Interface changes in a minibinder against NADH-ubiquinone oxidoreductase chain E

The surface this binder covered on Acidithiobacillus NADH-ubiquinone oxidoreductase chain E centered on the end of a helix and the following loop, where aromatic side chains lay beside exposed backbone. A neighboring helix and a patch of strands and loops flanked it. All structures and binding effects here were computed, and none was measured in the lab.

Target sequence: MLTENALAAIAAERRKYPVDQARSALLAALRIAQEEHGWLPTELIEEVAEVLGIPSIQAFEVATFYTMYDLKPVGKHKLCVCGSVSCFLNGSDDILAHLQKRLGIGIGETTADGLFTLQEVECLGACKDAPVLHLGDRYVEHLTPEGVDALIEQLRGGSSDVR

Starting binder, a helical design of 81 residues: GLSKEFLLIALDIQDFNMKIRIIMRKEGQDAADKYMLEFMDYYYRKAEEYGLSEEEIYETHKFQRKYSRKEVLKIYNKKFN

Backbone model:
């Protein structure tokens, strides 16, 4: 399931660490695998463990407790909104409600077209920039309902211009 | 059941998930990798100390993903405080 590009990237991360610390590369290796495949099926987690030369149970434990990893198929765009108390006090509840209404899905669900998954996460380290969401590797800060609408249209337009 | 040890491990995993997101944002991948390794060493020691089976450990991972930290604290306090 890993391509030659992913194997090379994982090997580069592995080389950062001594021979007896292969599991030190596990967080980065699983991220590389997820970025390429979209989520982490069991077979892919096992392949990462094999490539690193570690027991597969160690890879499964990291993949299951680190919530940035998706263990089920997710939409093309995963919208992760901060739901901590500090973010709540800055209006994240209103943004979450707006997203659910605009996308027609609940938290943890994926739109029928497979384009969006909505998640709520604890603290993104950006509570004074709240309401904030995590989209891929970037943060979108100071969200308003209008900003959410614009973001959704941008993401739909980028994926659907040639339908 | 939901033993005291089960809930404490679930809370520790939730704390890890909050802290590593902050570390990644503020300090980058290498710092997050280091913190993950420190947590894994702590986590394995804790699981052994608590005598949790592999099945129980896997269930803590699912449980901590299902409930917010506030909800887990409410369950813990209601049951054990």
């Amino acid at each position: 399931m890993l391509t030659e590009n992913a194997l090379a990237a994982i090997a580069a991360e592995r080389r950062k660490y001594p021979v007896d610390q292969a599991r030190s590369a596990l967080l980065a290796a699983l991220r590389i695998a997820q970025e390429e495949h979209g989520w982490l099926p069991t077979e892919l987690i096992e392949e990462v463990a094999e490539v690193l030369g570690i027991p597969s149970i160690q890879a499964f434990e990291v993949a299951t407790f680190y919530t940035m990893y998706d263990l089920k198929p997710v939409g093309k765009h995963k919208l992760c909104v901060c739901g901590s108390v500090s973010c709540f006090l800055n209006g994240s509840d209103d943004i979450l409600a707006h997203l659910q209404k605009r996308l027609g899905i609940g938290i943890g669900e994926t739109t029928a077209d497979g384009l969006f998954t909505l998640q709520e996460v604890e603290c993104l380290g950006a509570c004074k920039d709240a309401p904030v969401l995590h989209l891929g590797d970037r943060y979108v800060e100071h969200l308003t309902p209008e900003g959410v609408d614009a973001l959704i249209e941008q993401l739909r337009g980028g994926s659907s211009d040639v339908r | 059941g939901l033993s005291k040890e089960f809930l404490l491990i679930a809370l520790d995993i939730q704390d890890f998930n909050m802290k590593i997101r902050i570390i990644m944002r503020k300090e980058g991948q290498d710092a997050a990798d280091k913190y993950m390794l420190e947590f894994m060493d702590y986590y394995y020691r804790k699981a052994e100390e608590y005598g949790l089976s592999e099945e129980e450990i896997y269930e803590t991972h699912k449980f901590q993903r299902k409930y917010s930290r506030k909800e887990v604290l409410k369950i813990y306090n209601k049951k054990f405080n």

Each mutant was built on and compared with the incumbent, the best design up to that point.

M18F changed a methionine in the binder's first helix that rested against target Glu122. Predicted affinity stayed about level. The phenylalanine met the same residue, so the ring apparently added nothing, and Met18 stayed.

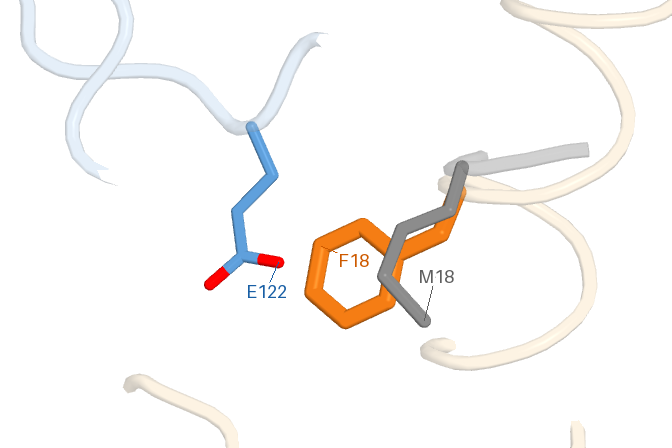
M18F beside target Glu122, with the old side chain in gray, the new one in orange and the target in blue. Each close-up shows one of several predicted models, with close polar atoms joined by dashes; a bond that most other predictions lack is treated as absent in the text.

D30A removed a second-helix aspartate that formed a salt bridge with target Lys16. The calculation had no real preference, and the change was set aside. Alanine made no lasting contact, while binder Ile22 reached target Gly125. The bridge was probably worth little or easily offset.

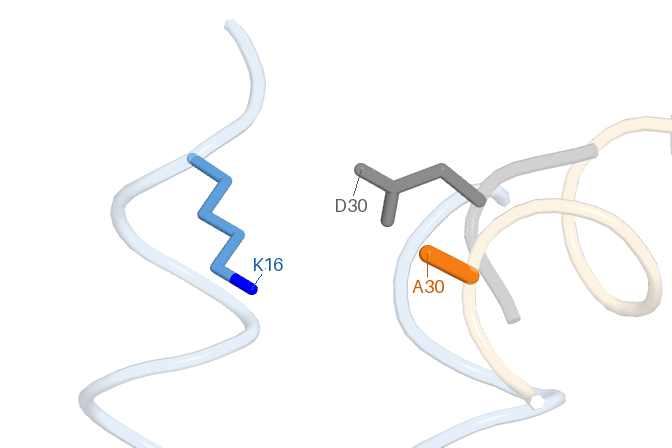
D30A with target Lys16.

M40E put a charge where a second-helix methionine lay against target Val62 and Phe65. Predicted affinity hardly moved, so Met40 remained. Glutamate hydrogen-bonded to target Tyr66, which now touched binder Asn17 instead of Ile20. The polar bond may have compensated for the lost nonpolar contact.

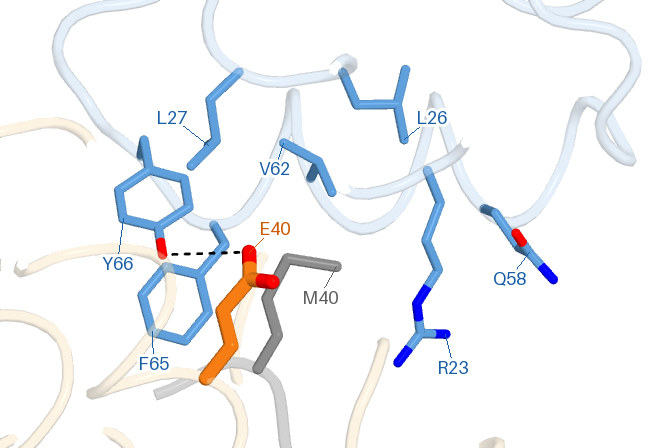
M40E among target residues including Val62, Phe65 and Tyr66.

K70I replaced a fourth-helix lysine with no persistent target contact. The mutant came out about even with the incumbent and was dropped. Isoleucine found no partner either, as expected outside the interface.

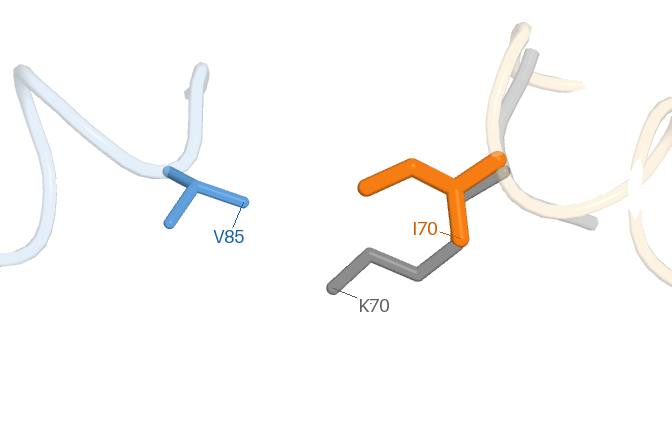
K70I with target Val85.

R65H altered a third-helix arginine that hydrogen-bonded to the backbone of target Ala63, Thr64, Tyr66 and Tyr69 and leaned on Thr64, Thr67 and Leu71. Predicted affinity decreased, and Arg65 stayed. Histidine still touched both threonines but bonded only to the Thr64 backbone. It likely lacked the reach and spread of donors that let arginine engage the carbonyls at a helix end.

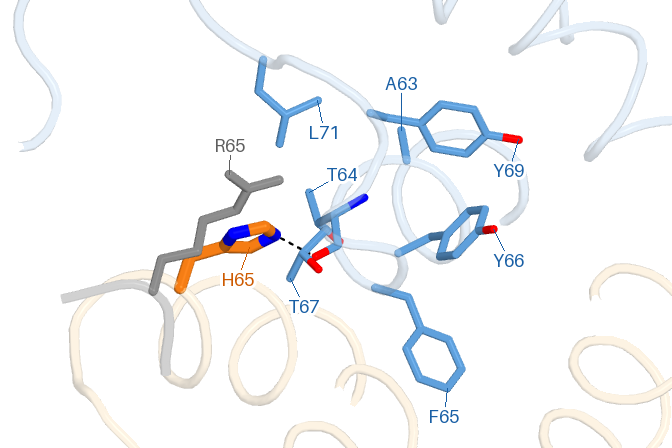
R65H with target Ala63 through Thr67, Tyr69 and Leu71.

F16V shrank a first-helix phenylalanine that sat against target Phe65 and Tyr66. The calculation favored it, and it became the incumbent. Valine kept only the Phe65 contact. Elsewhere, binder Met24 met target Met68, binder Glu54 came near target Glu61, and binder Arg21 lost its hydrogen bond to target Thr67. A smaller side chain may have let the helix settle better against the aromatic rings, though the contacts alone did not explain the gain.

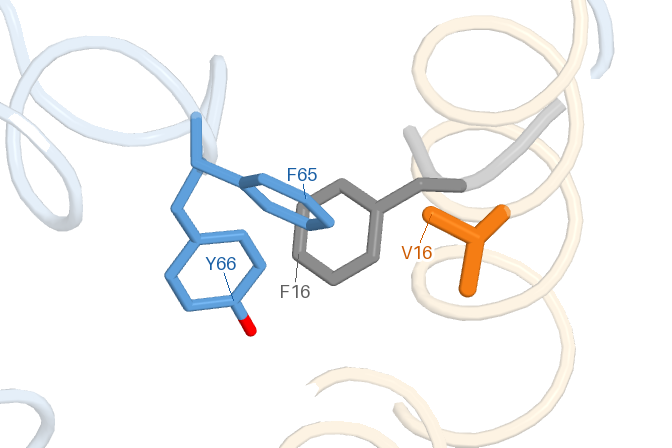
F16V next to target Phe65 and Tyr66.

R65H was then made on the Val16 background, where the arginine had the same backbone bonds and neighbors. It was disfavored by the calculation and discarded. Histidine retained just the bond to the target Thr64 backbone, and binder Val16 and Tyr58 lost touch with target Phe65 and Phe60, respectively. The short ring again seemed unable to span the site.

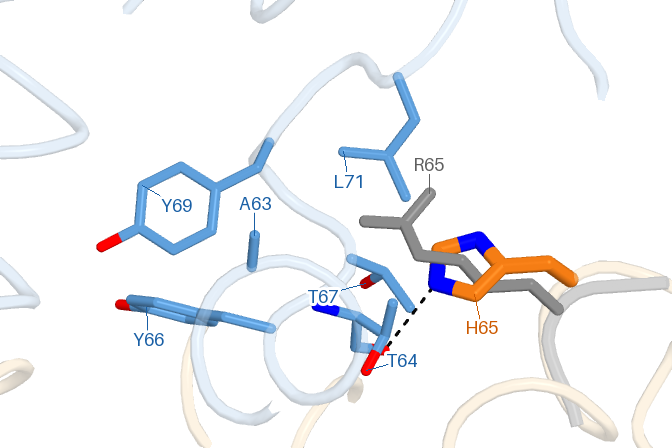
R65H with target residues including Ala63, Thr64, Tyr66 and Tyr69.

E54N neutralized the third-helix glutamate lying near the like charge of target Glu61. Predicted affinity was essentially unchanged, and Glu54 was kept. Asparagine had no stable target contact, so any repulsion it relieved was presumably weak.

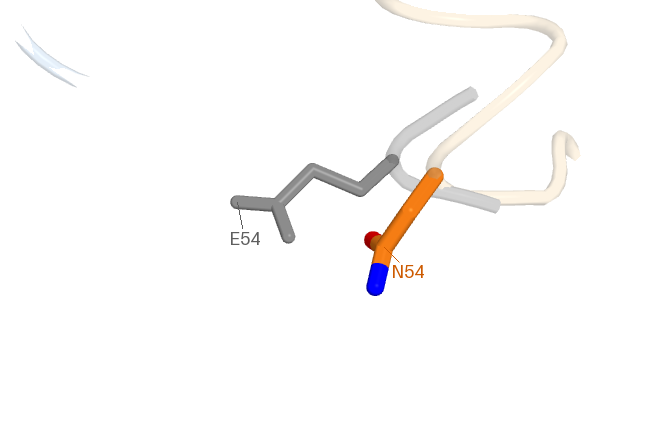
E54N, with the old binder laid onto the new pose and no target residue close enough to draw.

R65K kept the positive charge of the arginine that bonded to the target backbone between Ala63 and Tyr69. The result was a decrease in predicted affinity, leaving the incumbent in place. Lysine bonded to target Ala63, Tyr66 and Tyr69 but missed the Thr64 backbone and Leu71. Gains elsewhere, including a salt bridge from binder Asp41 to target Arg23, did not make up the difference. Together with the histidine mutants, this suggested that arginine's broad guanidinium group mattered beyond its charge.

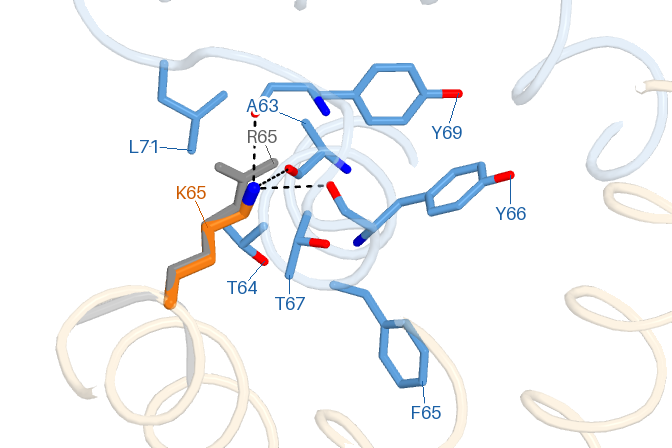
R65K with target Ala63 through Thr67, Tyr69 and Leu71.

R25L replaced a first-helix arginine that formed salt bridges with target Asp129 and Glu141, bonded to the Gly125 backbone and touched Ala126 and Tyr139. Predicted affinity increased, making F16V/R25L the incumbent. Leucine nestled against target His134, Asp137, Arg138 and Tyr139, while binder Arg21 gained contact with target Met68 and Leu124 and a hydrogen bond to His134. Exposed salt bridges often barely repay the cost of shedding water, so a compact nonpolar group probably suited this patch better.

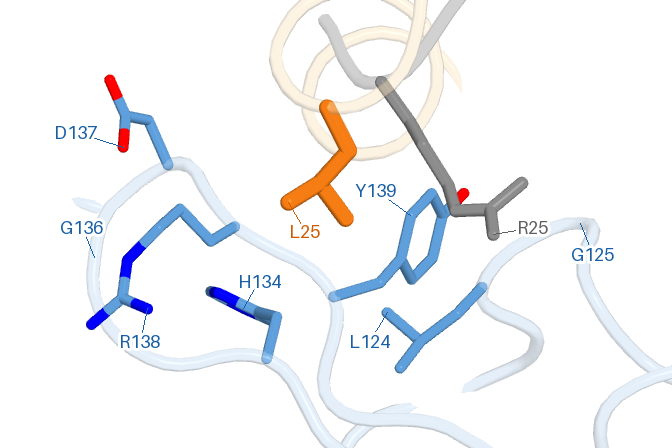
R25L among target residues including Gly125, His134, Asp137, Arg138 and Tyr139.

Q29W enlarged a second-helix glutamine that touched target Arg31 and hydrogen-bonded to Tyr66. The calculation rated it about equal, and Gln29 stayed. Tryptophan lay against target Arg31, Tyr66 and Met68, perhaps trading the hydrogen bond for surface contact of similar value.

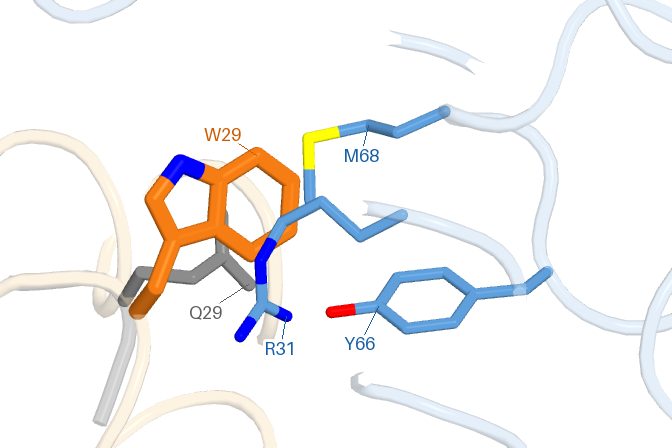
Q29W with target Arg31, Tyr66 and Met68.

L25D swapped the leucine resting on target His134 and Asp137 through Tyr139 for an acid of similar size. The calculation disfavored it, so Leu25 was retained. Aspartate touched only Tyr139, binder Arg21 let go of target Leu124 and His134, and binder Met24 left target Met68. Nearby target Asp137 may have repelled the acid. Since leucine had outranked both charges, the position seemed to prefer a nonpolar side chain.

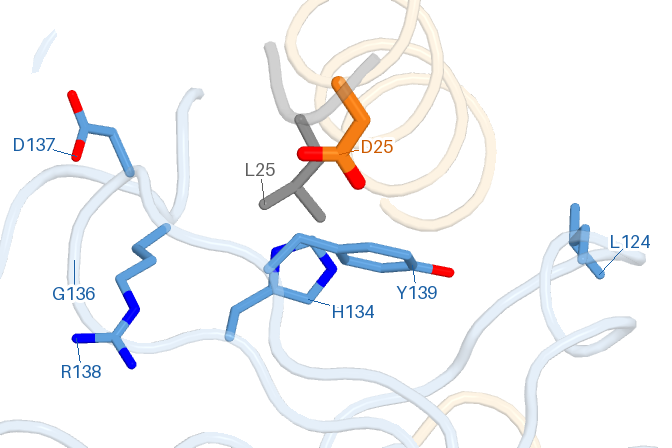
L25D with target residues including His134, Asp137 and Tyr139.

M18E changed the first-helix methionine, which by then touched target Glu122 and Cys123. No clear shift in predicted affinity followed, and the change was not carried forward. Glutamate kept both neighbors and bonded to the Cys123 backbone, a gain possibly canceled by placing one acid beside another.

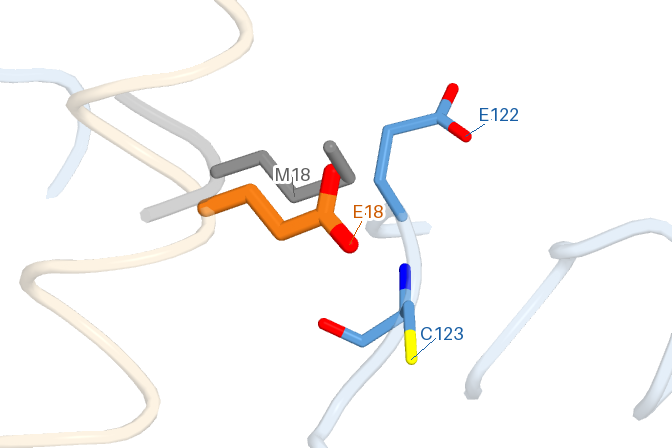
M18E beside target Glu122 and Cys123.

Q29D put a shorter, charged side chain in place of the glutamine contacting target Arg31 and Tyr66. Predicted affinity decreased sharply, and the incumbent stood. Aspartate formed a salt bridge with Arg31 but lost Tyr66. Binder Arg21 lost target Met68, Leu124 and His134, and binder Asp30 paired with target Lys16 while nearing the like charge of Glu13. Glutamine and tryptophan had both reached Tyr66, so the short acid may have pulled the binder into a poorer position.

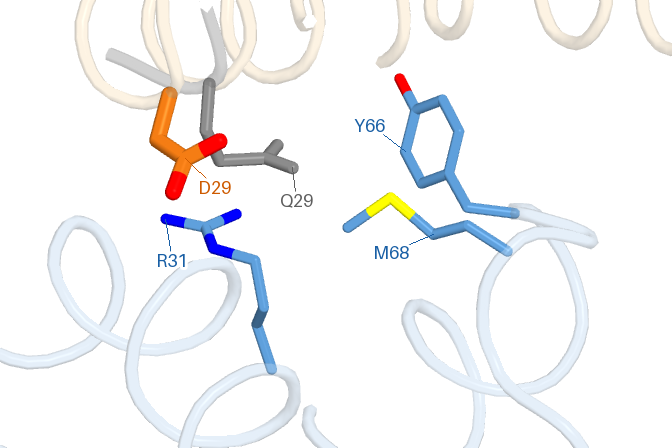
Q29D with target Arg31, Tyr66 and Met68.

F39Q exchanged a second-helix phenylalanine lying against target Phe65 for a polar amide. This mutant was favored by the calculation and became the incumbent. Glutamine only grazed Phe65, but binder Asp33 and Met36 engaged target Tyr66, and binder Met40 met target Glu61. Some contacts went, including binder Tyr44's hydrogen bond to Glu61. Removing the ring plausibly let the helix seat better.

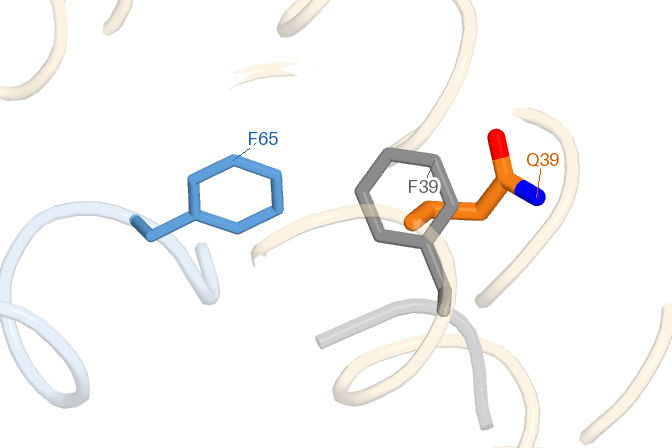
F39Q next to target Phe65.

The best design overall was F16V/R25L/F39Q, with a confidently modelled interface and a large increase in predicted affinity over the start.

Final sequence: GLSKEFLLIALDIQDVNMKIRIIMLKEGQDAADKYMLEQMDYYYRKAEEYGLSEEEIYETHKFQRKYSRKEVLKIYNKKFN

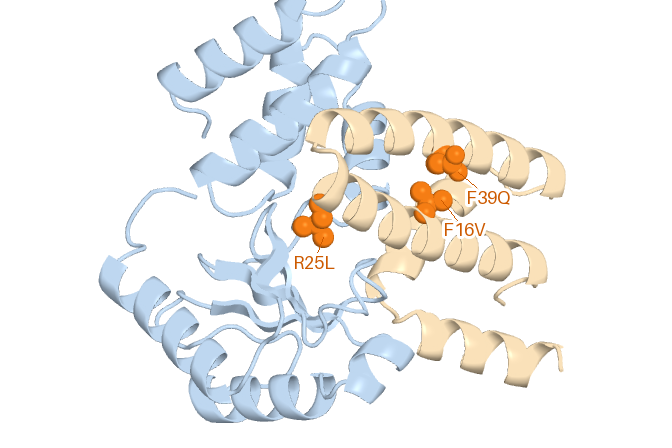
The whole final complex, with the target in pale blue, the binder in pale orange and the side chains changed by F16V/R25L/F39Q as orange spheres.

For this target, the predictions favored a binder that hydrogen-bonded to the exposed backbone from Ala63 to Tyr69. Binder Arg65 did this better than histidine or lysine, supported by Asn17 and Gln64, which were never varied. Around target Phe65 and Tyr66, binder Ile13, Ile20, Met36 and Met40 supplied nonpolar contact, while valine at 16 and glutamine at 39 were preferred to phenylalanine. Against target His134 and Tyr139, the favored arrangement was leucine at binder position 25, with Arg21 alongside.

The predictions argued against replacing binder Arg65, putting a charge at 25 or placing aspartate at 29, where glutamine or tryptophan could reach target Tyr66. Binder positions 18, 30, 40, 54 and 70 tolerated the changes tried, and an added salt bridge was no reliable sign of higher predicted affinity.